The target is a coenzyme Q-binding protein COQ10 START domain-containing protein from Mesangiospermae.

Target sequence: MFQCSVKREMDVPASVAYKCYSDREAIPRWMPFISTVKILEDKPDLSRWSLKYKAFGRDIEFSWLAKNMQPIPNQKIHWRSMEGLPNRGAVRFFPKDPSSCTVELTVSYEVPQILTPVASALQPFLESLLQRGLERFATFVKSYV

Starting binder sequence: HQQQQQEEEDEELLEYLEELARLFLADYRRAFRRFLAEAPSKSPEERREAFQELLDEFDRVFIAAIALLIKEIERMRQ

Every structure and outcome here is computed rather than measured.

Does changing binder arginine 60 to tyrosine leave the target more firmly bound in the model?

Prediction: No, far less firmly. Arg60 lies against target Tyr53 from the binder's second helix, whereas the variant has no reliable placement. A rigid ring may suit this spot less than a flexible, charged chain. The starting design remains the parent.

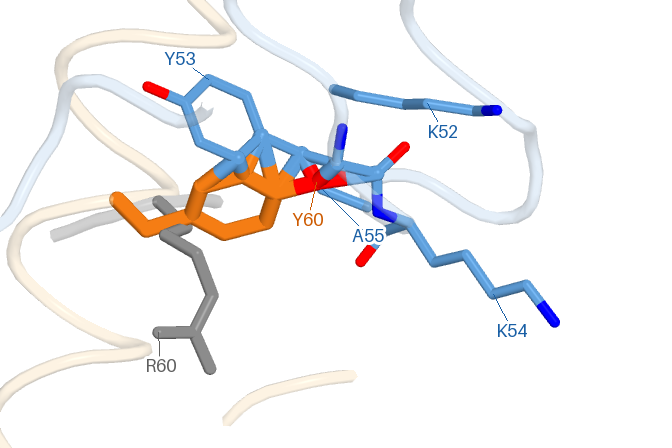
Arginine 60 to tyrosine near target Tyr53 and Lys54, with the old side chain gray, the new one orange and target residues blue. Each close-up shows one of several predicted models, with close polar atoms joined by dashes; the text goes by what most predictions agree on, which may be fewer bonds.

State whether changing binder arginine 60 to lysine, alanine 64 to phenylalanine, isoleucine 73 to leucine and glutamate 74 to phenylalanine favors predicted binding.

Prediction: Strongly unfavorable. In the parent, Arg60 and Ala64 meet target Tyr53, Ile73 meets Pro112 and Leu115, and Glu74 grazes Gly84 and Leu85. The discarded variant yields no dependable complex. Crowding at 64 is plausible, but no change can be singled out.

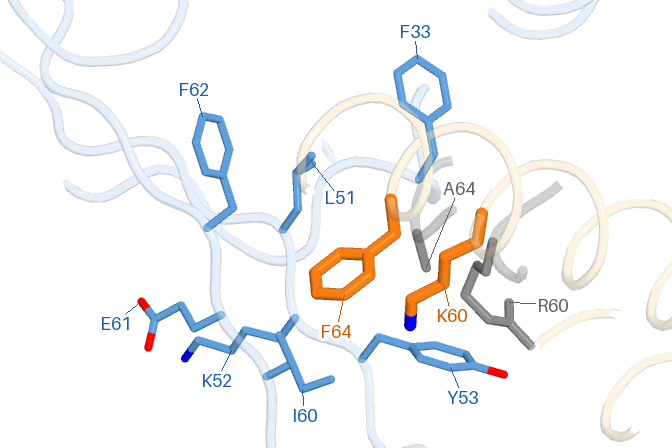
Alanine 64 to phenylalanine and arginine 60 to lysine, near target Tyr53, Ile60 and Phe62.

Would changing binder valine 61 to leucine hurt the modelled grip?

Prediction: No, it would improve it. Both residues rest on target Phe56, and binder Ala64 now reaches that ring too. The helix may settle better against it, though position 61 gains no new partner. This becomes the parent.

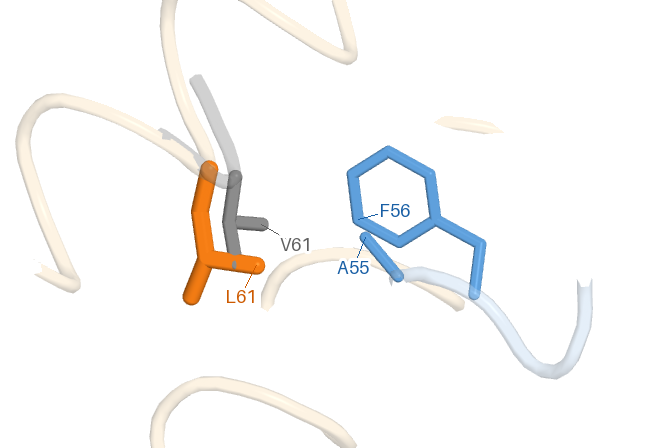
Valine 61 to leucine beside target Ala55 and Phe56.

Is the predicted hold firmer after changing binder arginine 60 to phenylalanine, isoleucine 63 to serine, alanine 67 to glutamate and arginine 77 to methionine?

Prediction: No, much looser. In the parent, Arg60 touches target Tyr53, Ile63 touches Tyr53 and Leu129, Ala67 touches Phe62, and Arg77 has no lasting partner. The variant cannot be placed reliably and is dropped. Polar groups at 63 and 67 may suit this oily surface poorly, though their effects are not isolated.

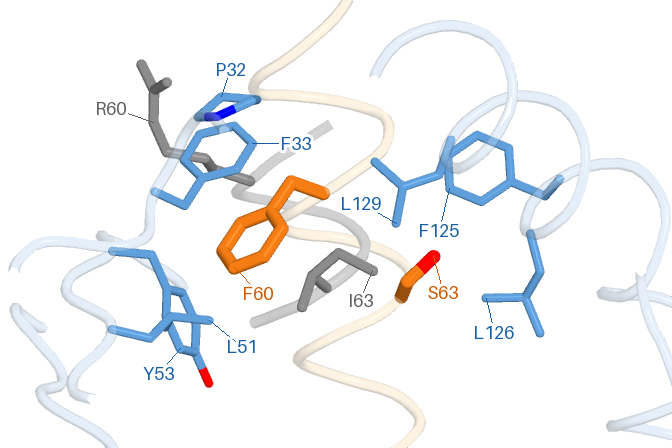
Isoleucine 63 to serine and arginine 60 to phenylalanine, near target Phe33, Tyr53 and Leu129.

Is changing binder alanine 64 to valine favorable or unfavorable for computed binding?

Prediction: Unfavorable. Position 64 keeps target Phe56 but trades Tyr53 for Ile60. Binder Ile63 also loses Tyr53, while Glu74 gains target Leu85. The branched side chain probably nudges the helix out of a close fit, so alanine stays.

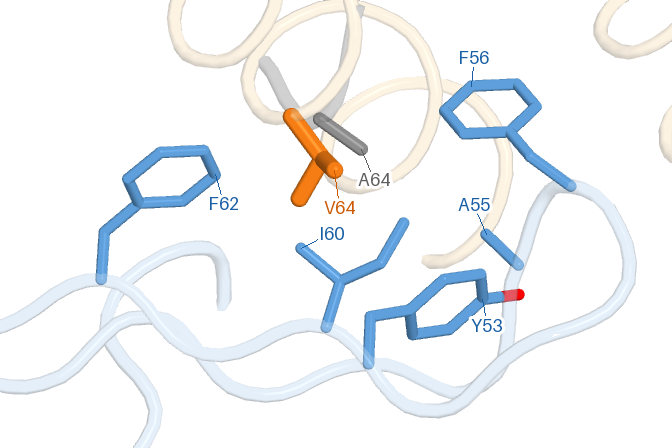
Alanine 64 to valine among target Tyr53, Phe56 and Ile60.

Would changing binder isoleucine 70 to valine weaken the predicted grip?

Prediction: No, it would strengthen it. Valine keeps target Leu85 and adds target Phe62, while binder Leu17, on the first helix, gains Val118. Removing one carbon may let the binder sit closer. This is the new parent.

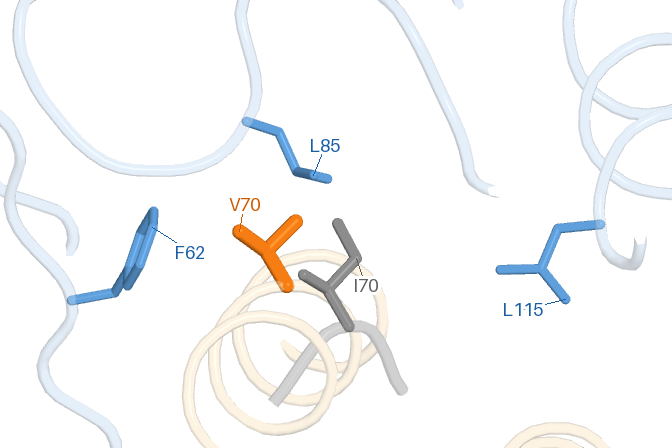
Isoleucine 70 to valine near target Phe62 and Leu85.

Does changing binder leucine 23 to valine hold the target more firmly in the model?

Prediction: No, less firmly. Valine still touches target Phe56, but despite gains elsewhere, binder Leu14, Leu17 and Phe58 lose target Ile114, Val118 and Phe125, respectively. Leucine's shape seems to position the binder better, and it is retained.

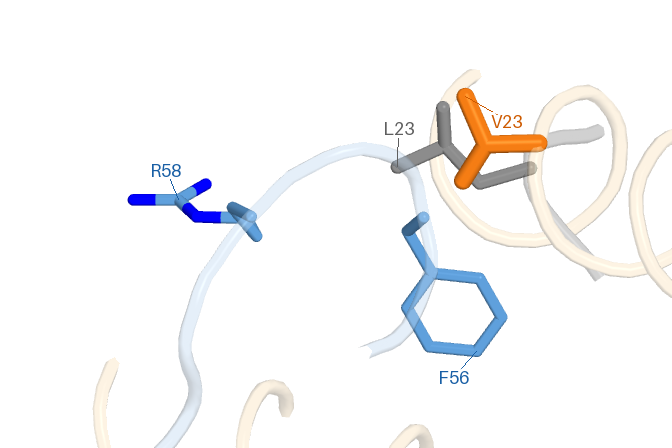
Leucine 23 to valine near target Phe56 and Arg58.

State how changing binder alanine 21 to leucine affects predicted binding.

Prediction: Favorably. Neither residue has a stable target contact, yet binder Arg60 and Glu74 gain hydrogen bonds to the backbone of target Lys54 and Leu85. The effect is presumably indirect, perhaps through packing between the binder's helices. The parent now carries Leu21.

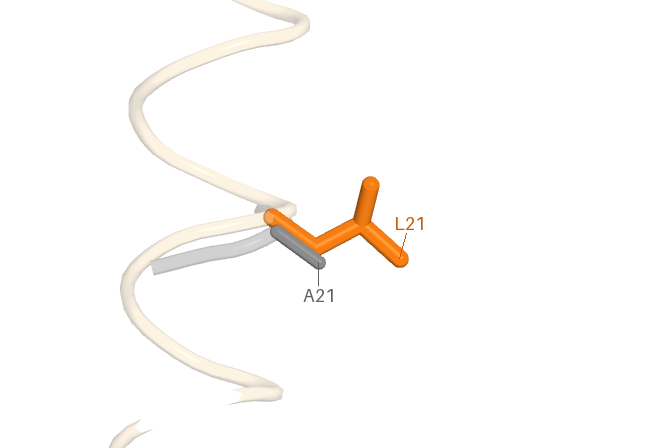
Alanine 21 to leucine, with no target residue close enough to draw.

Would changing binder alanine 65 to leucine harm the computed grip?

Prediction: Yes, it would weaken it. Leucine keeps target Phe56, and binder Phe24 and Asp56 gain contacts. However, both new backbone hydrogen bonds vanish, and binder Phe58 leaves target Phe125. The added bulk may shift this particular parent, which stays unchanged.

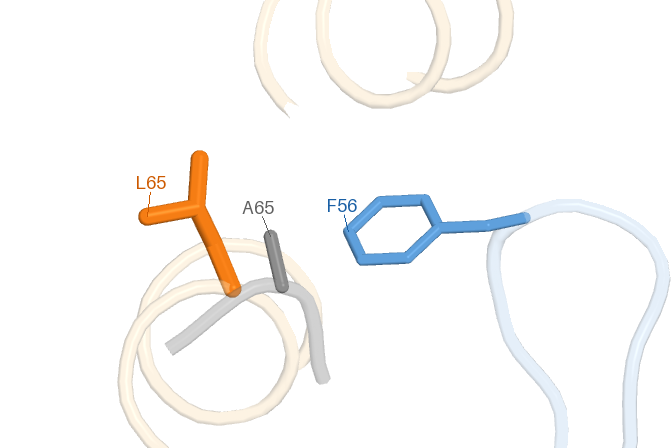
Alanine 65 to leucine beside target Phe56.

Is the target predicted to be bound more firmly after changing binder alanine 67 to valine?

Prediction: No, less firmly. Alanine only brushes target Leu51, Ile60 and Phe62, whereas valine presses against them, and binder Leu13 loses target Leu115. Fuller contact here may prop the binder away elsewhere. Alanine is kept.

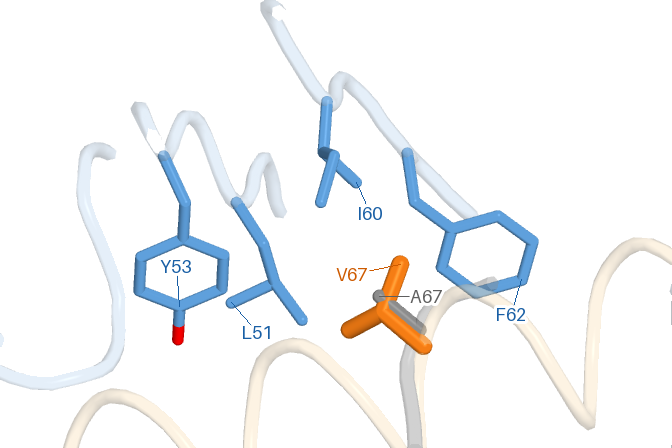
Alanine 67 to valine among target Leu51, Ile60 and Phe62.

Is changing binder leucine 23 to phenylalanine favorable for modelled binding?

Prediction: Strongly unfavorable. Contact with target Phe56 persists, and binder Leu20 and Phe24 join it, but binder Leu13, Phe58 and Arg60 lose target Pro112, Phe125 and Lys54, respectively. With smaller and larger replacements both faring worse, this site seems to need a specific shape. Leucine remains.

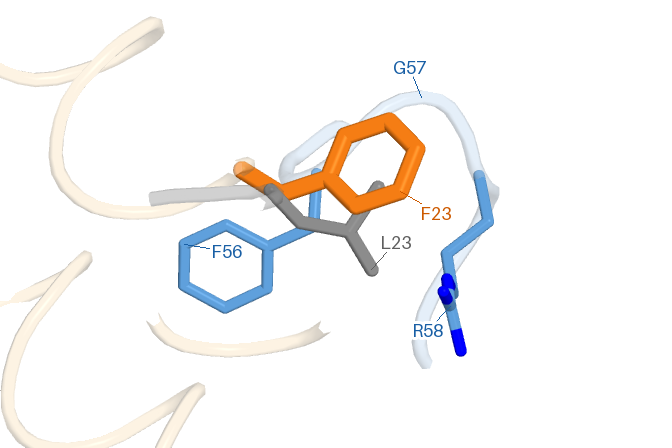
Leucine 23 to phenylalanine near target Phe56, Gly57 and Arg58.

Would the predicted grip suffer from changing binder leucine 17 to phenylalanine, phenylalanine 24 to tryptophan, aspartate 59 to serine and isoleucine 63 to valine?

Prediction: Yes, severely. In the parent, Leu17 meets target Val118, Phe24 grazes Phe56, Asp59 touches Leu129 and forms a salt bridge with Arg132, and Ile63 contacts Phe33, Tyr53 and Leu129. No credible arrangement emerges for the variant, which is dropped. Lost charge pairing and altered packing could both contribute.

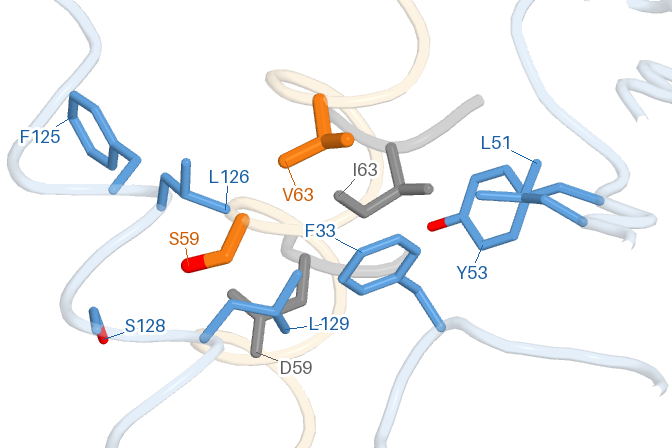
Isoleucine 63 to valine and aspartate 59 to serine, near target Phe33, Tyr53 and Leu129.

Does changing binder leucine 14 to tyrosine give a firmer computed hold?

Prediction: No, a far weaker one. Tyrosine still meets target Ile114, but binder Leu13 trades Pro112 for Ile114, and binder Phe58 and Arg60 lose target Phe125 and Lys54. Despite other gains, the larger ring seems to displace the binder. The parent stands.

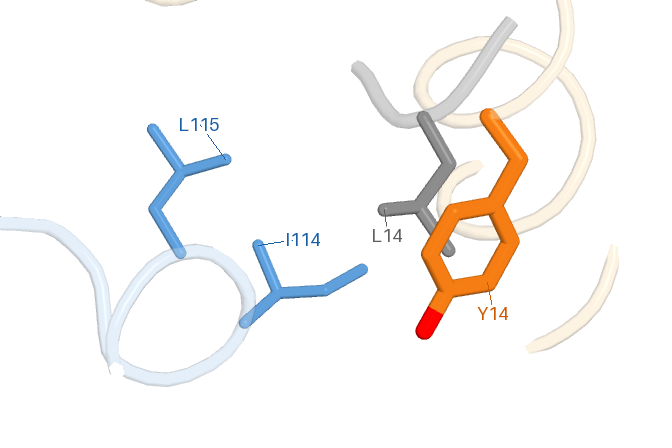
Leucine 14 to tyrosine beside target Ile114 and Leu115.

State whether changing binder leucine 17 to valine, phenylalanine 58 to arginine, alanine 65 to leucine and leucine 68 to glutamate favors predicted binding.

Prediction: Favorable, and all four enter the parent. Val17 keeps target Val118, and Leu65 keeps Phe56. Binder Arg58 retains target Phe125 and adds a hydrogen bond to Ser128. Glu68 gives up Phe56, keeps Ile60 and forms a salt bridge with the target's own Arg58. Binder Gln52 and Leu55 also engage target Arg132, although some contacts elsewhere disappear.

Long side chains with charged tips can combine packing with polar bonds, which may explain the gain, but no single change earns the credit. Leu65 was unfavorable alone, so it is either offset or better accommodated here.

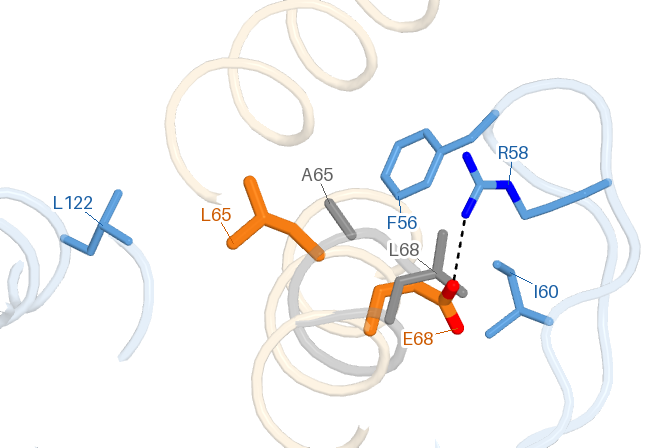
Leucine 68 to glutamate and alanine 65 to leucine, near target Phe56, Arg58 and Ile60.

Would changing binder glutamine 52 to aspartate hurt the modelled grip?

Prediction: No, it should hold steady. The hydrogen bond to target Arg132 becomes one involving backbone, and no salt bridge appears. A nearby opposite charge is apparently not enough, and glutamine stays.

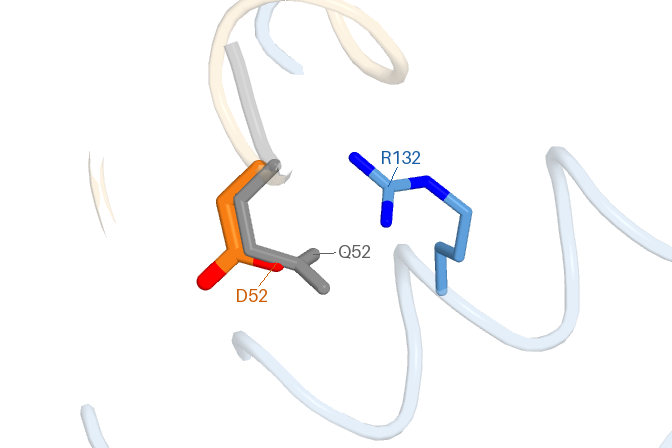
Glutamine 52 to aspartate beside target Arg132.

Is the target predicted to be held more firmly after changing binder leucine 61 to threonine?

Prediction: No, about as firmly. Threonine still touches target Phe56. Binder Asp27 loses its packing and hydrogen bond there, while Leu21 gains target Leu122, perhaps compensating. Leucine is kept, though its earlier advantage over valine does not look like a simple need for size.

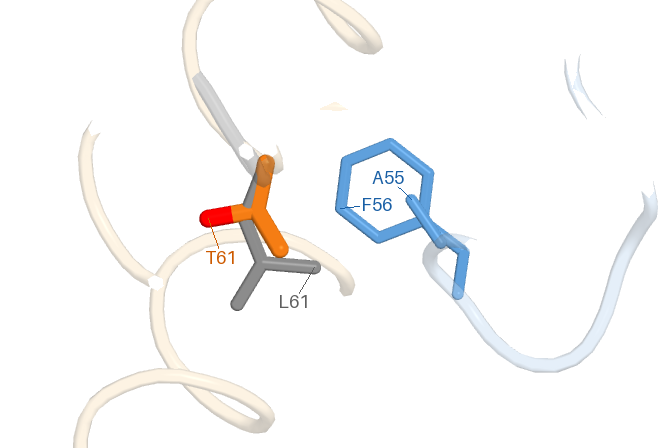
Leucine 61 to threonine beside target Ala55 and Phe56.

Is changing binder arginine 60 to lysine favorable or unfavorable for computed binding?

Prediction: Neither; it looks neutral. Lysine preserves the packing and backbone hydrogen bond with target Tyr53 and adds Phe33. Either flexible, positive chain seems to serve, suggesting that lysine alone does not explain the second step. Arginine remains.

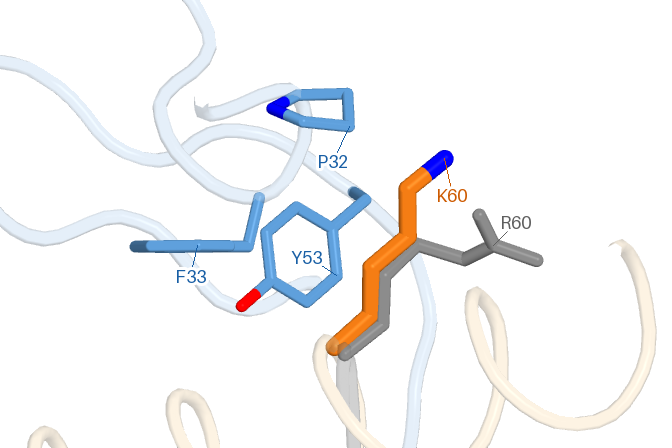
Arginine 60 to lysine near target Phe33 and Tyr53.

Would changing binder glutamine 52 to tyrosine, arginine 58 to asparagine, alanine 67 to valine and leucine 69 to phenylalanine loosen the predicted grip?

Prediction: Yes, it would. Tyr52 loses target Arg132, and Asn58 loses Phe125 and Ser128. Val67 keeps target Phe62, while Phe69 leaves Leu115 and merely skims Val118 and Leu122. These losses may add to the cost Val67 showed alone, but their shares are unknown. The parent is unchanged.

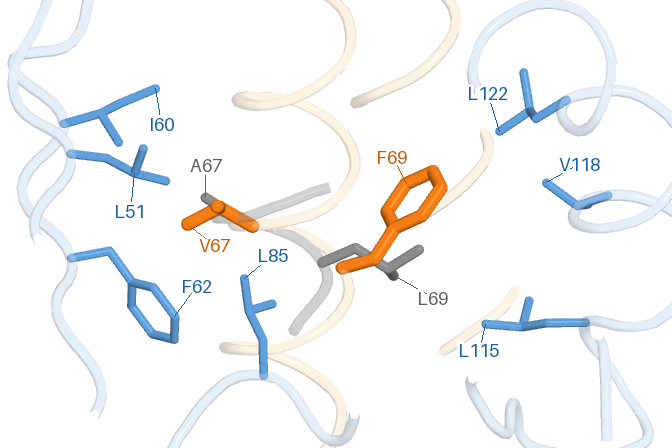
Alanine 67 to valine and leucine 69 to phenylalanine, near target Phe62, Leu115 and Val118.

Does changing binder arginine 60 to tryptophan bind the target more firmly in the model?

Prediction: No, less firmly. Tryptophan touches target Pro32, Phe33 and Tyr53 but lacks the backbone hydrogen bond, and binder Asp59 loses its salt bridge to target Arg136. As with tyrosine, a ring seems a poor substitute for a flexible, positive chain. The change is not kept.

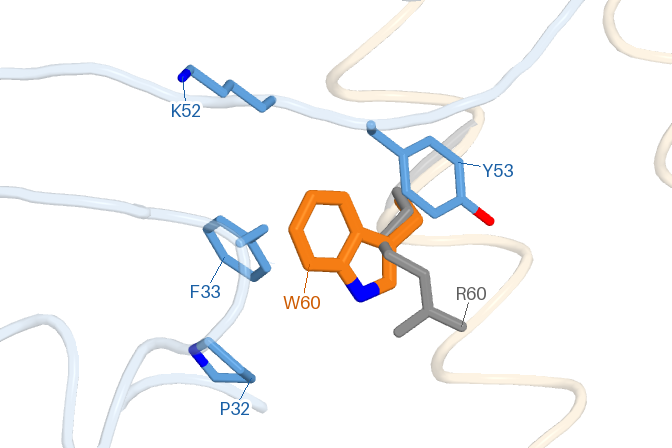
Arginine 60 to tryptophan near target Pro32, Phe33 and Tyr53.

The best design overall comes from step 14 and is predicted to bind far better than the start. It carries Val17, Leu21, Arg58, Leu61, Leu65, Glu68 and Val70.

Final binder sequence: HQQQQQEEEDEELLEYVEELLRLFLADYRRAFRRFLAEAPSKSPEERREAFQELLDERDRLFIALIAELVKEIERMRQ

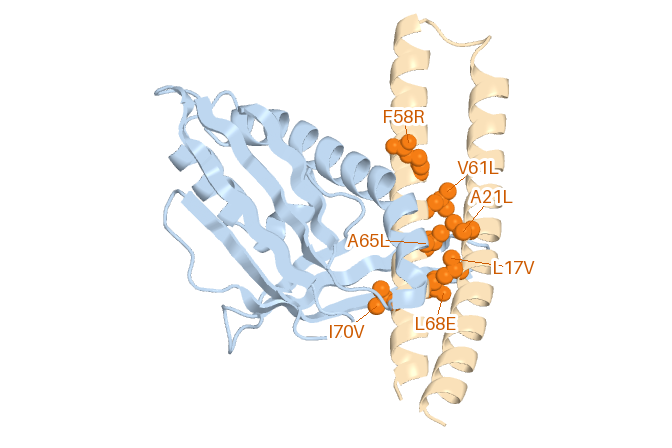
The whole final complex, with the target pale blue, the binder pale orange and side chains that differ from the start as orange spheres.

The predictions favor a closely fitted hydrophobic face with polar partners around it. Target Phe56 is surrounded by binder Leu23, Phe24, Asp27, Leu61, Ala64 and Leu65. Binder Phe62 and Ile63 cover the target helix from Leu122 to Leu129, while aliphatic residues at 13, 14, 17, 69 and 73 cover the stretch from Pro112 to Val118. Facing the target's strands, small residues do best: alanine at 64 and 67, and valine at 70. Leucine at 21 appears to help indirectly.

Among polar residues, the favored design pairs binder Asp56 and Asp59 with target Arg132 and Arg136, Glu68 with target Arg58, and binder Arg58 with Ser128, though none is tested alone. Binder position 60 prefers arginine or lysine beside target Tyr53, while 52 and 61 allow some variation. The predictions argue against aromatic rings at 14, 23 and 60, shortening Leu23, and enlarging Ala64 or Ala67, even when the new side chain touches more of the target.